# Mutational analysis of a minibinder against TehB

The target was the putative S-adenosyl-L-methionine-dependent methyltransferase TehB.

Target sequence: MSHLRIPKNWTIQRSTAFFTKENVPPVLLSHHNTAKDVFGQLCVMEGQVVYYGFANSTATEPEVRVEINAGQFATSPPQYWHRIELSDDAQFNINFWSDADKKSEVLFSGKK

Starting minibinder: KKLTEEEKLEEAYEELQKALKKENLYISFEEFKSYARNNRKQFFSESDDDDSDDEFEQFLAQLAMALLKRLAYLARKRRR

Folding the sequences together gives this model.
Amino acid sequence: MSHLRIPKNWTIQRSTAFFTKENVPPVLLSHHNTAKDVFGQLCVMEGQVVYYGFANSTATEPEVRVEINAGQFATSPPQYWHRIELSDDAQFNINFWSDADKKSEVLFSGKK
Amino acid sequence: KKLTEEEKLEEAYEELQKALKKENLYISFEEFKSYARNNRKQFFSESDDDDSDDEFEQFLAQLAMALLKRLAYLARKRRR
């Protein structure tokens, strides 16, 4: 899971507004994943976001820990269980990437 | 033929510049390369070999899109 095999012809399907601790969707702070064929690119503008990856939806011990500082990004592969933690001054957004030729109508796991 | 890493950086930078001009934003090539170095460690694993060219190009595409967002953010912040 730590090796990214990035499909050719990735395109951004959606880019979020900027989040802080005040408006971050709560789902991001607990175990969640993206839909099949959707990569999430987390881009940090201020502060720090720590990304934790898990072997499954119920694992309590992360297998991956990545510190993402201002000016950096990290990419989460499709269907990978993860969560984040925010520093007090964190500001970030997420770009979602998928295959351009298979314009995805479902960009996220679950409803949204 | 195969492009060098510098040539790939130049191509990615030119594409980013096109998008930035629409927003009246600017980044120098040296700044772009600095962001690339700053982000490269997280992106590449130690075990990749022959497919590294495709991975580097995808990395540069991701970097460009992140910088579009970051440069817009910084420009908005300066107006305050």

All structures and binding outcomes below were predicted by computation, not measured.

## Variant 1: N38→A, Q58→E, R70→Y

Binder N38 (helix 2) hydrogen-bonded to target Q72. In helix 3, Q58 touched target I6, while R70 contacted target G71 and hydrogen-bonded to the M45 backbone. Predicted binding was essentially unchanged, and the starting design remained the incumbent. Y70 lay against target M45, A70 and G71, and E58 against W10, possibly offsetting the lost hydrogen bonds.

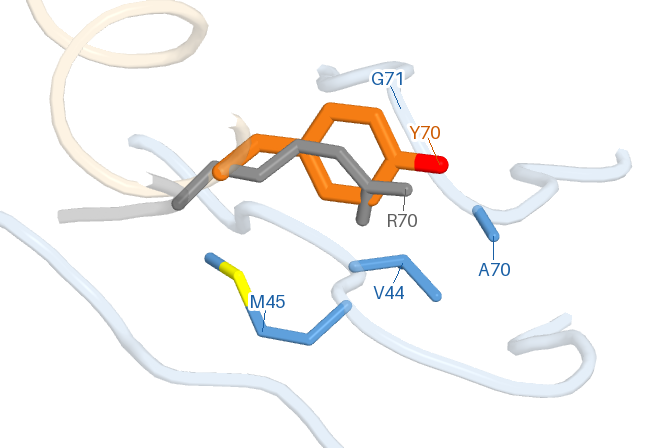
R70→Y near target M45, A70 and G71, with the old side chain gray, the new one orange and target residues blue. These views use one predicted model apiece and draw its polar contacts as dashes; the text goes by what most predictions agree on, which may be fewer bonds.

## Variant 2: E55→G, A66→K

In binder helix 3, E55 had no stable contact, and A66 rested against target C43 and F73. The mutations brought a large predicted loss, and no reliable complex emerged. Lysine may have buried a charge in a nonpolar patch, and glycine may have weakened the helix.

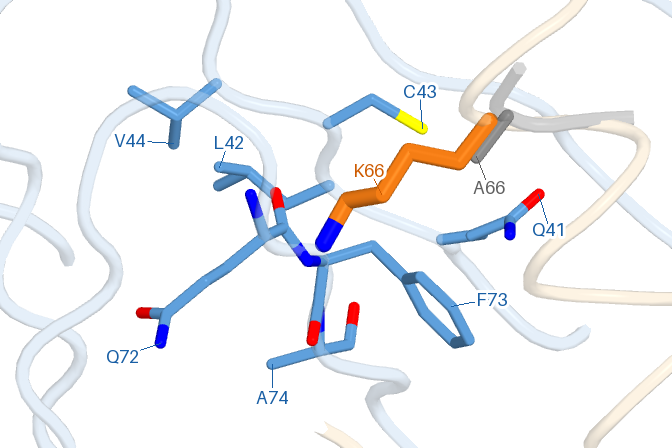
A66→K laid onto the earlier design's pose, near target C43 and F73.

## Variant 3: Q58→E, F59→Y

Binder Q58 and F59, neighbors in helix 3, touched target I6 and F73, respectively. Mutating both was predicted to destabilize the complex. Those contacts persisted, and E58 also reached target R5 and hydrogen-bonded to the I6 backbone, so the contacts did not explain the loss.

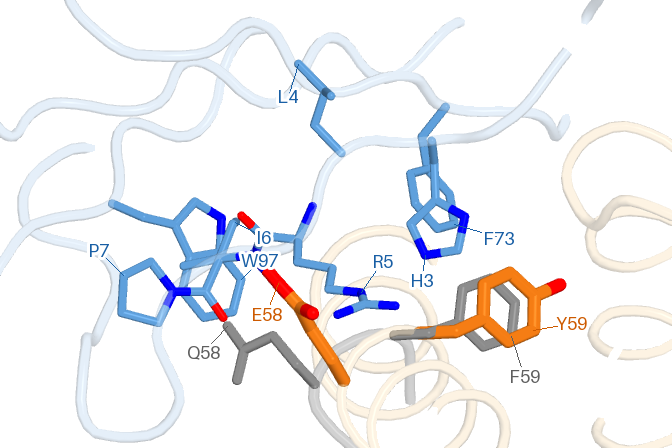
Q58→E and F59→Y near target R5, I6 and F73.

## Variant 4: D51→E, D54→S

Binder loop residue D51 formed a salt bridge with target R5, whereas D54 (helix 3) had no lasting partner. Neither gain nor loss was predicted, and the incumbent stood. E51 lost the bridge, but binder E55 took it over, which probably compensated. S54 only grazed target K8.

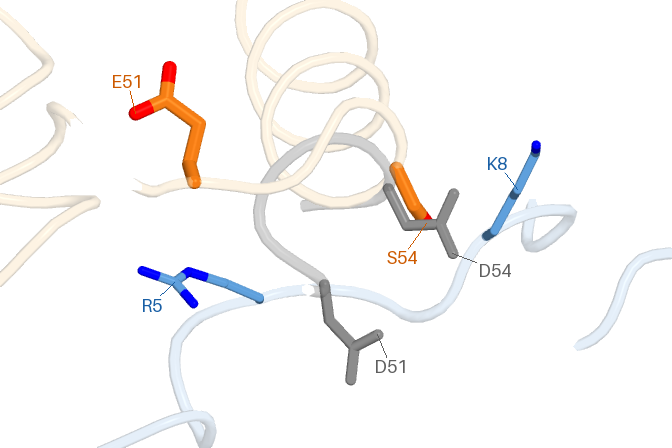
D51→E and D54→S near target R5 and K8.

## Variant 5: Y35→L, Q58→E, Q62→A

Binder Y35 (helix 2) touched target G71, and Q58 touched target I6. Q62 (helix 3) lay against target W10, F73 and W97 and hydrogen-bonded to T75. The result was a predicted loss. L35 disengaged, E58 shifted to target P7 and K8, and A62 kept only target F73 and a backbone bond to Q41. The shorter side chains probably left surface uncovered.

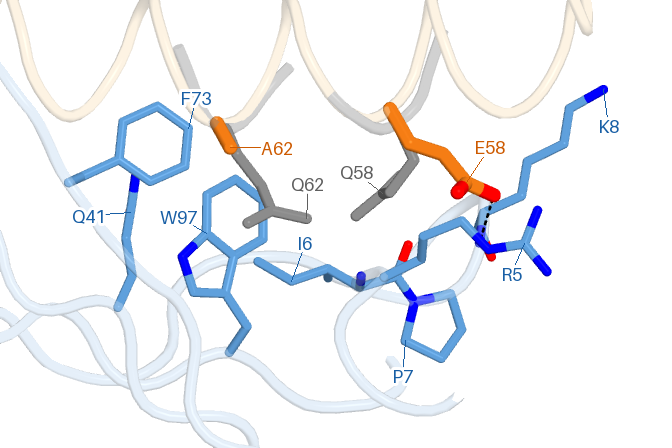
Q62→A and Q58→E near target P7, K8, Q41, F73 and W97.

## Variant 6: F59→P, A66→V

Binder F59 and A66 both contacted target F73, with A66 also meeting C43. This pair of mutations was predicted to destabilize the complex. V66 kept its partners, but P59 scarcely reached target F73, and binder N39 lost its hydrogen bonds to the target backbone. Proline may have distorted helix 3 while removing aromatic packing.

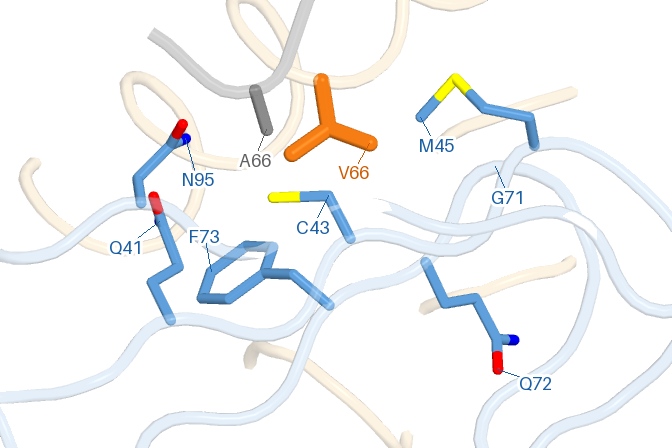
A66→V near target C43 and F73.

## Variant 7: S45→Q, L63→Y

Binder S45 (loop) made no consistent contact, and L63 (helix 3) touched target F73. Predicted stability hardly moved, leaving the incumbent in place. Y63 still met target F73. Binder Q58 and Q62 gained hydrogen bonds to the target backbone as N39 lost its own, suggesting an even trade.

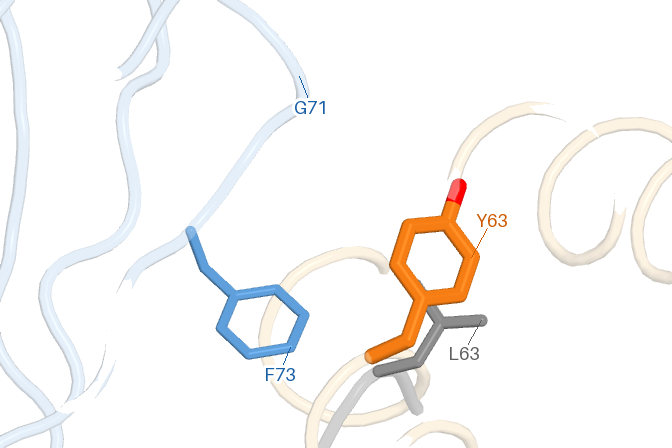
L63→Y near target G71 and F73.

## Variant 8: E55→D, F59→Y, Q62→D

Binder E55 lacked a stable partner, F59 touched target F73, and Q62 engaged target W10, Q41, F73, T75 and W97. The variant was predicted to destabilize the complex severely and could not be placed reliably. A short, charged aspartate among aromatic residues was a plausible cause, although it was not tested alone.

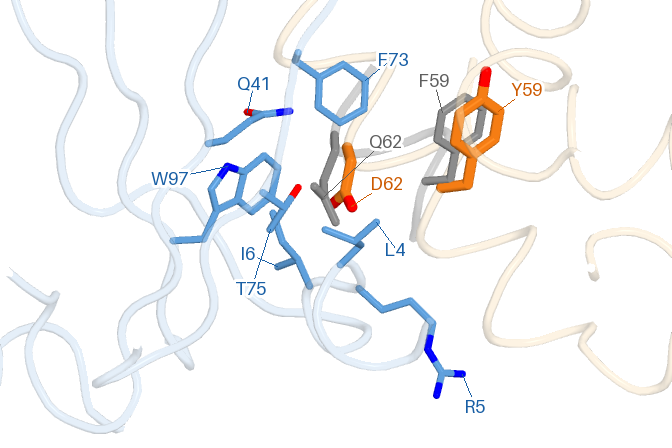
Q62→D and F59→Y near target Q41, F73, T75 and W97.

## Variant 9: A66→F, Y73→F

Binder A66 touched target C43 and F73. Farther along helix 3, Y73 lay against target F18, M45, E46 and Q91, hydrogen-bonding to E46. A predicted gain made this variant the incumbent. F66 additionally reached target M45, G71 and Q72, while binder F73 kept the tyrosine's packing without its hydrogen bond. The ring at 66 may have filled space left by alanine, though the mutations were not separated.

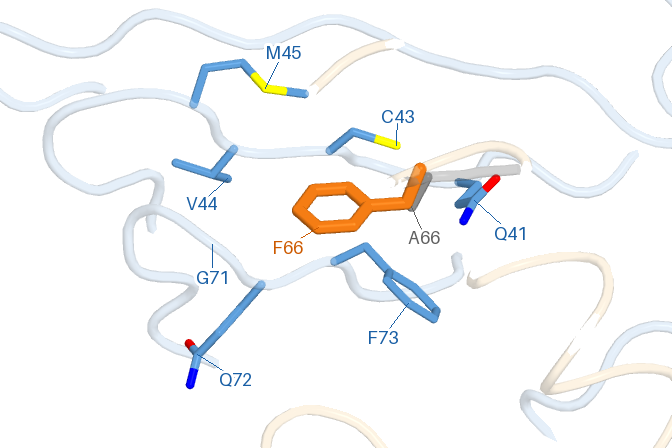
A66→F near target C43, M45, G71, Q72 and F73.

## Variant 10: Y35→F, F43→M, F59→Y

Binder Y35 grazed target G71, loop residue F43 touched target R5, and F59 met target F73. A predicted loss followed. M43 moved to target F73, while the other mutated residues kept their partners. Y59 had now appeared repeatedly in losses, suggesting that its hydroxyl was poorly accommodated.

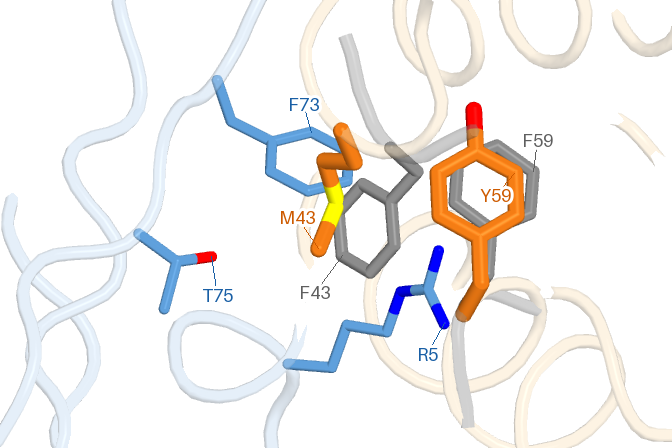
F43→M and F59→Y near target R5, F73 and T75.

## Variant 11: F66→W, K69→V

Binder F66 covered the patch around target C43, and K69 (helix 3) touched target F18 and N93 and hydrogen-bonded to the T16 backbone. The predicted loss was large, with no dependable binding mode. Tryptophan may have been too bulky, and valine lacked lysine's reach and hydrogen-bonding group.

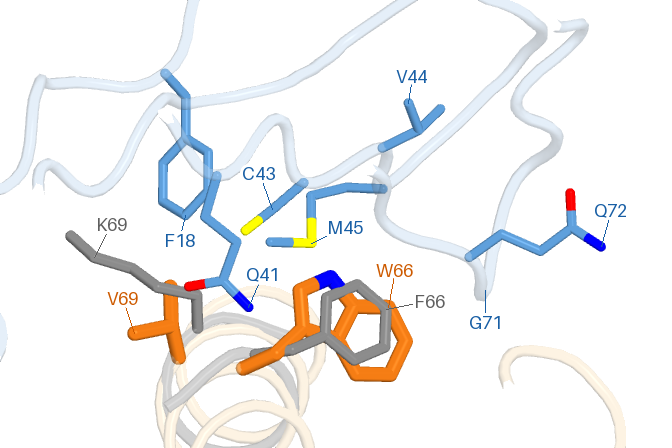
F66→W and K69→V near target F18, C43, M45 and G71.

## Variant 12: E23→K, D51→L, Q58→E

In the incumbent, E23 (helix 1) and D51 had no persistent contacts, and Q58 touched target I6 and P7. Together the mutations were predicted to stabilize the complex, and all were carried forward. K23 stayed free, E58 kept target I6, L51 met target R5, and binder F44 gained target L4. Better nonpolar packing by the loop may have outweighed the loss of binder E55's salt bridge to target R5.

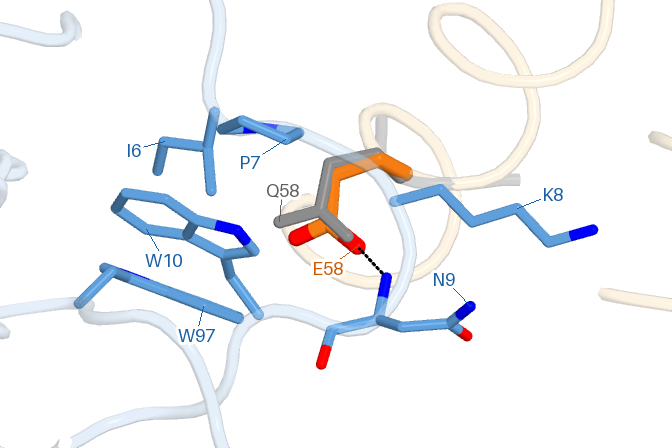
Q58→E near target I6, P7 and K8.

## Variant 13: N38→T, F44→Q

Binder N38 only brushed target Q72, while loop residue F44 contacted target L4 and R5. The prediction was neutral, so the incumbent was retained. T38 settled against target Q72, but Q44 and L51 in the binder loop disengaged. These loop contacts appeared to be dispensable or replaceable.

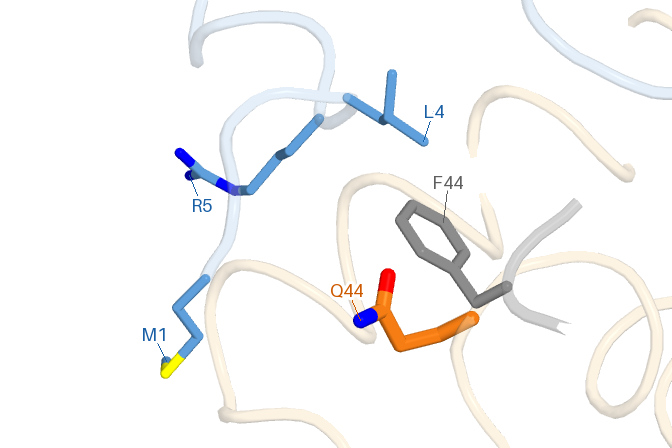
F44→Q near target M1, L4 and R5.

## Variant 14: Q62→W, R70→I

Binder Q62 sat against target I6, F73 and W97. R70 touched target M45 and G71 and hydrogen-bonded to the M45 backbone. Replacing both was predicted to destabilize the complex greatly, leaving no trustworthy structure. Tryptophan may have overcrowded its site, and the isoleucine side chain could not supply arginine's hydrogen bond.

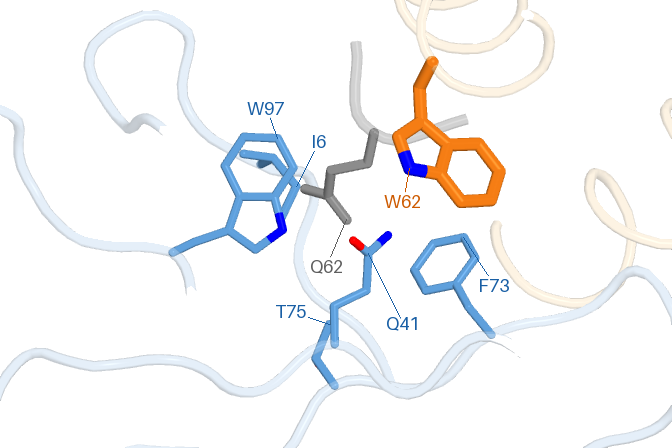
Q62→W near target I6, F73 and W97.

## Variant 15: S45→E, F73→Y

Binder S45 had no regular partner, and binder F73 lay against target F18, M45, E46 and Q91. The variant gave a predicted gain and became the incumbent. E45 stayed free, while the restored tyrosine hydrogen-bonded to target E46 and Q91, a plausible but unisolated contribution. Binder R40 and Q62 also gained hydrogen bonds to target R5 and Q41, respectively.

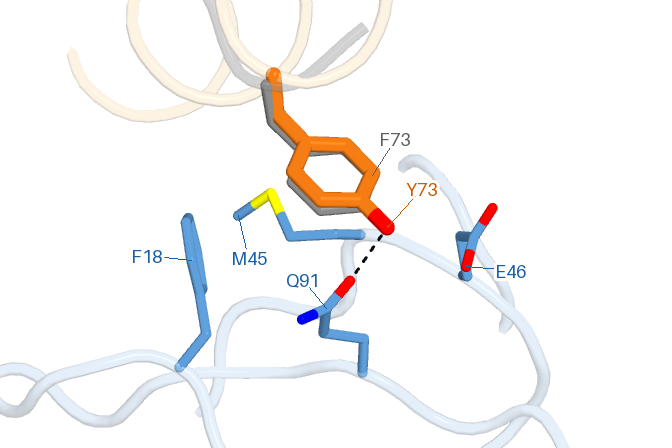
Binder F73→Y near target F18, M45, E46 and Q91.

## Variant 16: D49→E, D50→K, Q62→A

Binder loop residues D49 and D50 lacked stable contacts, whereas Q62 touched target I6, F73 and W97 and hydrogen-bonded to Q41. These mutations produced a predicted loss. E49 and K50 remained unengaged, and A62 no longer reached target I6 or W97. As in variant 5, shortening residue 62 was a likely cost.

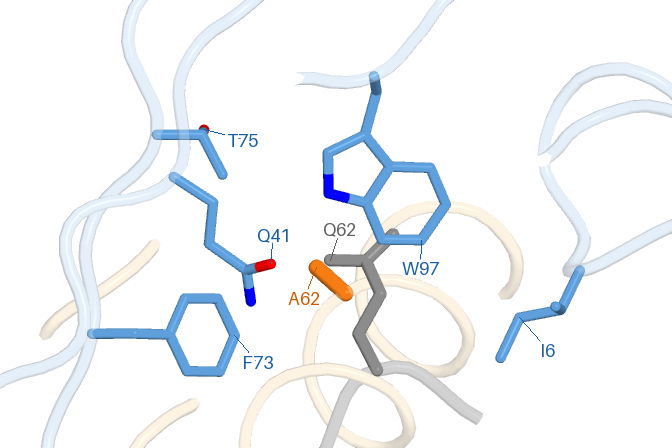
Q62→A near target I6, Q41, F73 and W97.

## Variant 17: Q42→L, F43→Y, F66→M

In the binder loop, Q42 skimmed target F73 and A74, and F43 contacted target Y51, V66 and T75. Binder F66 spanned target C43 to M45 and G71 to F73. The combination was predicted to destabilize the complex. L42 met target Q72, Y43 moved to target L4, and M66 lost target V44, M45 and Q72. Reduced coverage and a rearranged loop may both have contributed.

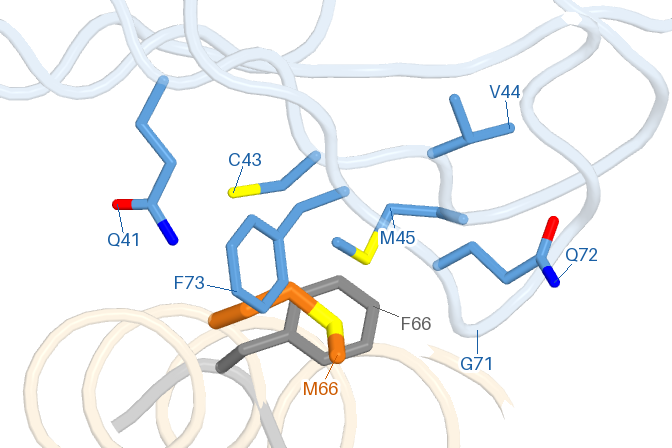
F66→M near target C43, V44, M45, Q72 and F73.

## Final design and interface preferences

Variant 15 was the best design, with a large predicted gain over the start. It carried E23→K, S45→E, D51→L, Q58→E and A66→F, with position 73 returned to tyrosine.

Final sequence: KKLTEEEKLEEAYEELQKALKKKNLYISFEEFKSYARNNRKQFFEESDDDLSDDEFEEFLAQLAMFLLKRLAYLARKRRR

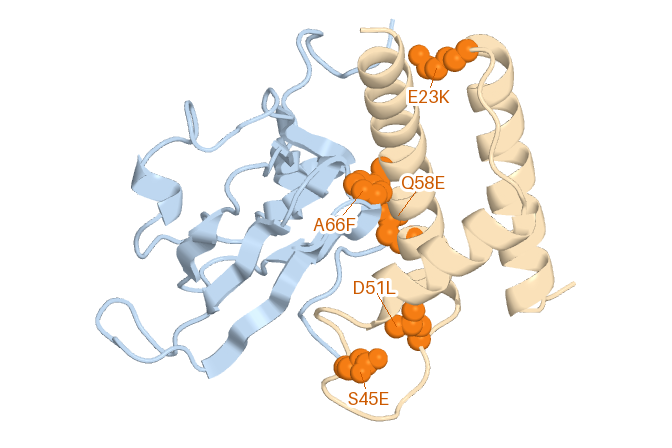
The final complex, with the target pale blue, the binder pale orange and side chains differing from the start as orange spheres.

Because mutations came in groups, preferences at single positions remained inferences. The predictions favored an interface carried by binder helix 3, with phenylalanine at 66 covering target C43, M45 and F73, and another at 59 against target F73. They also favored glutamine at 62, which combined packing on target W97 with a hydrogen bond to Q41, and tyrosine at 73, bonded to target E46 and Q91.

Around this core, binder N39 and R70 hydrogen-bonded to the target backbone, and K69 to target S15. Complementary charges lined the edges, with binder D54 and E57 facing target K8, and binder K77 facing target E46. In the loop, phenylalanine at 43 was favored, whereas 44 and 45 tolerated change.

The predictions disfavored variants with alanine, aspartate or tryptophan at binder position 62, tyrosine or proline at 59, and valine, methionine or especially lysine or tryptophan at 66.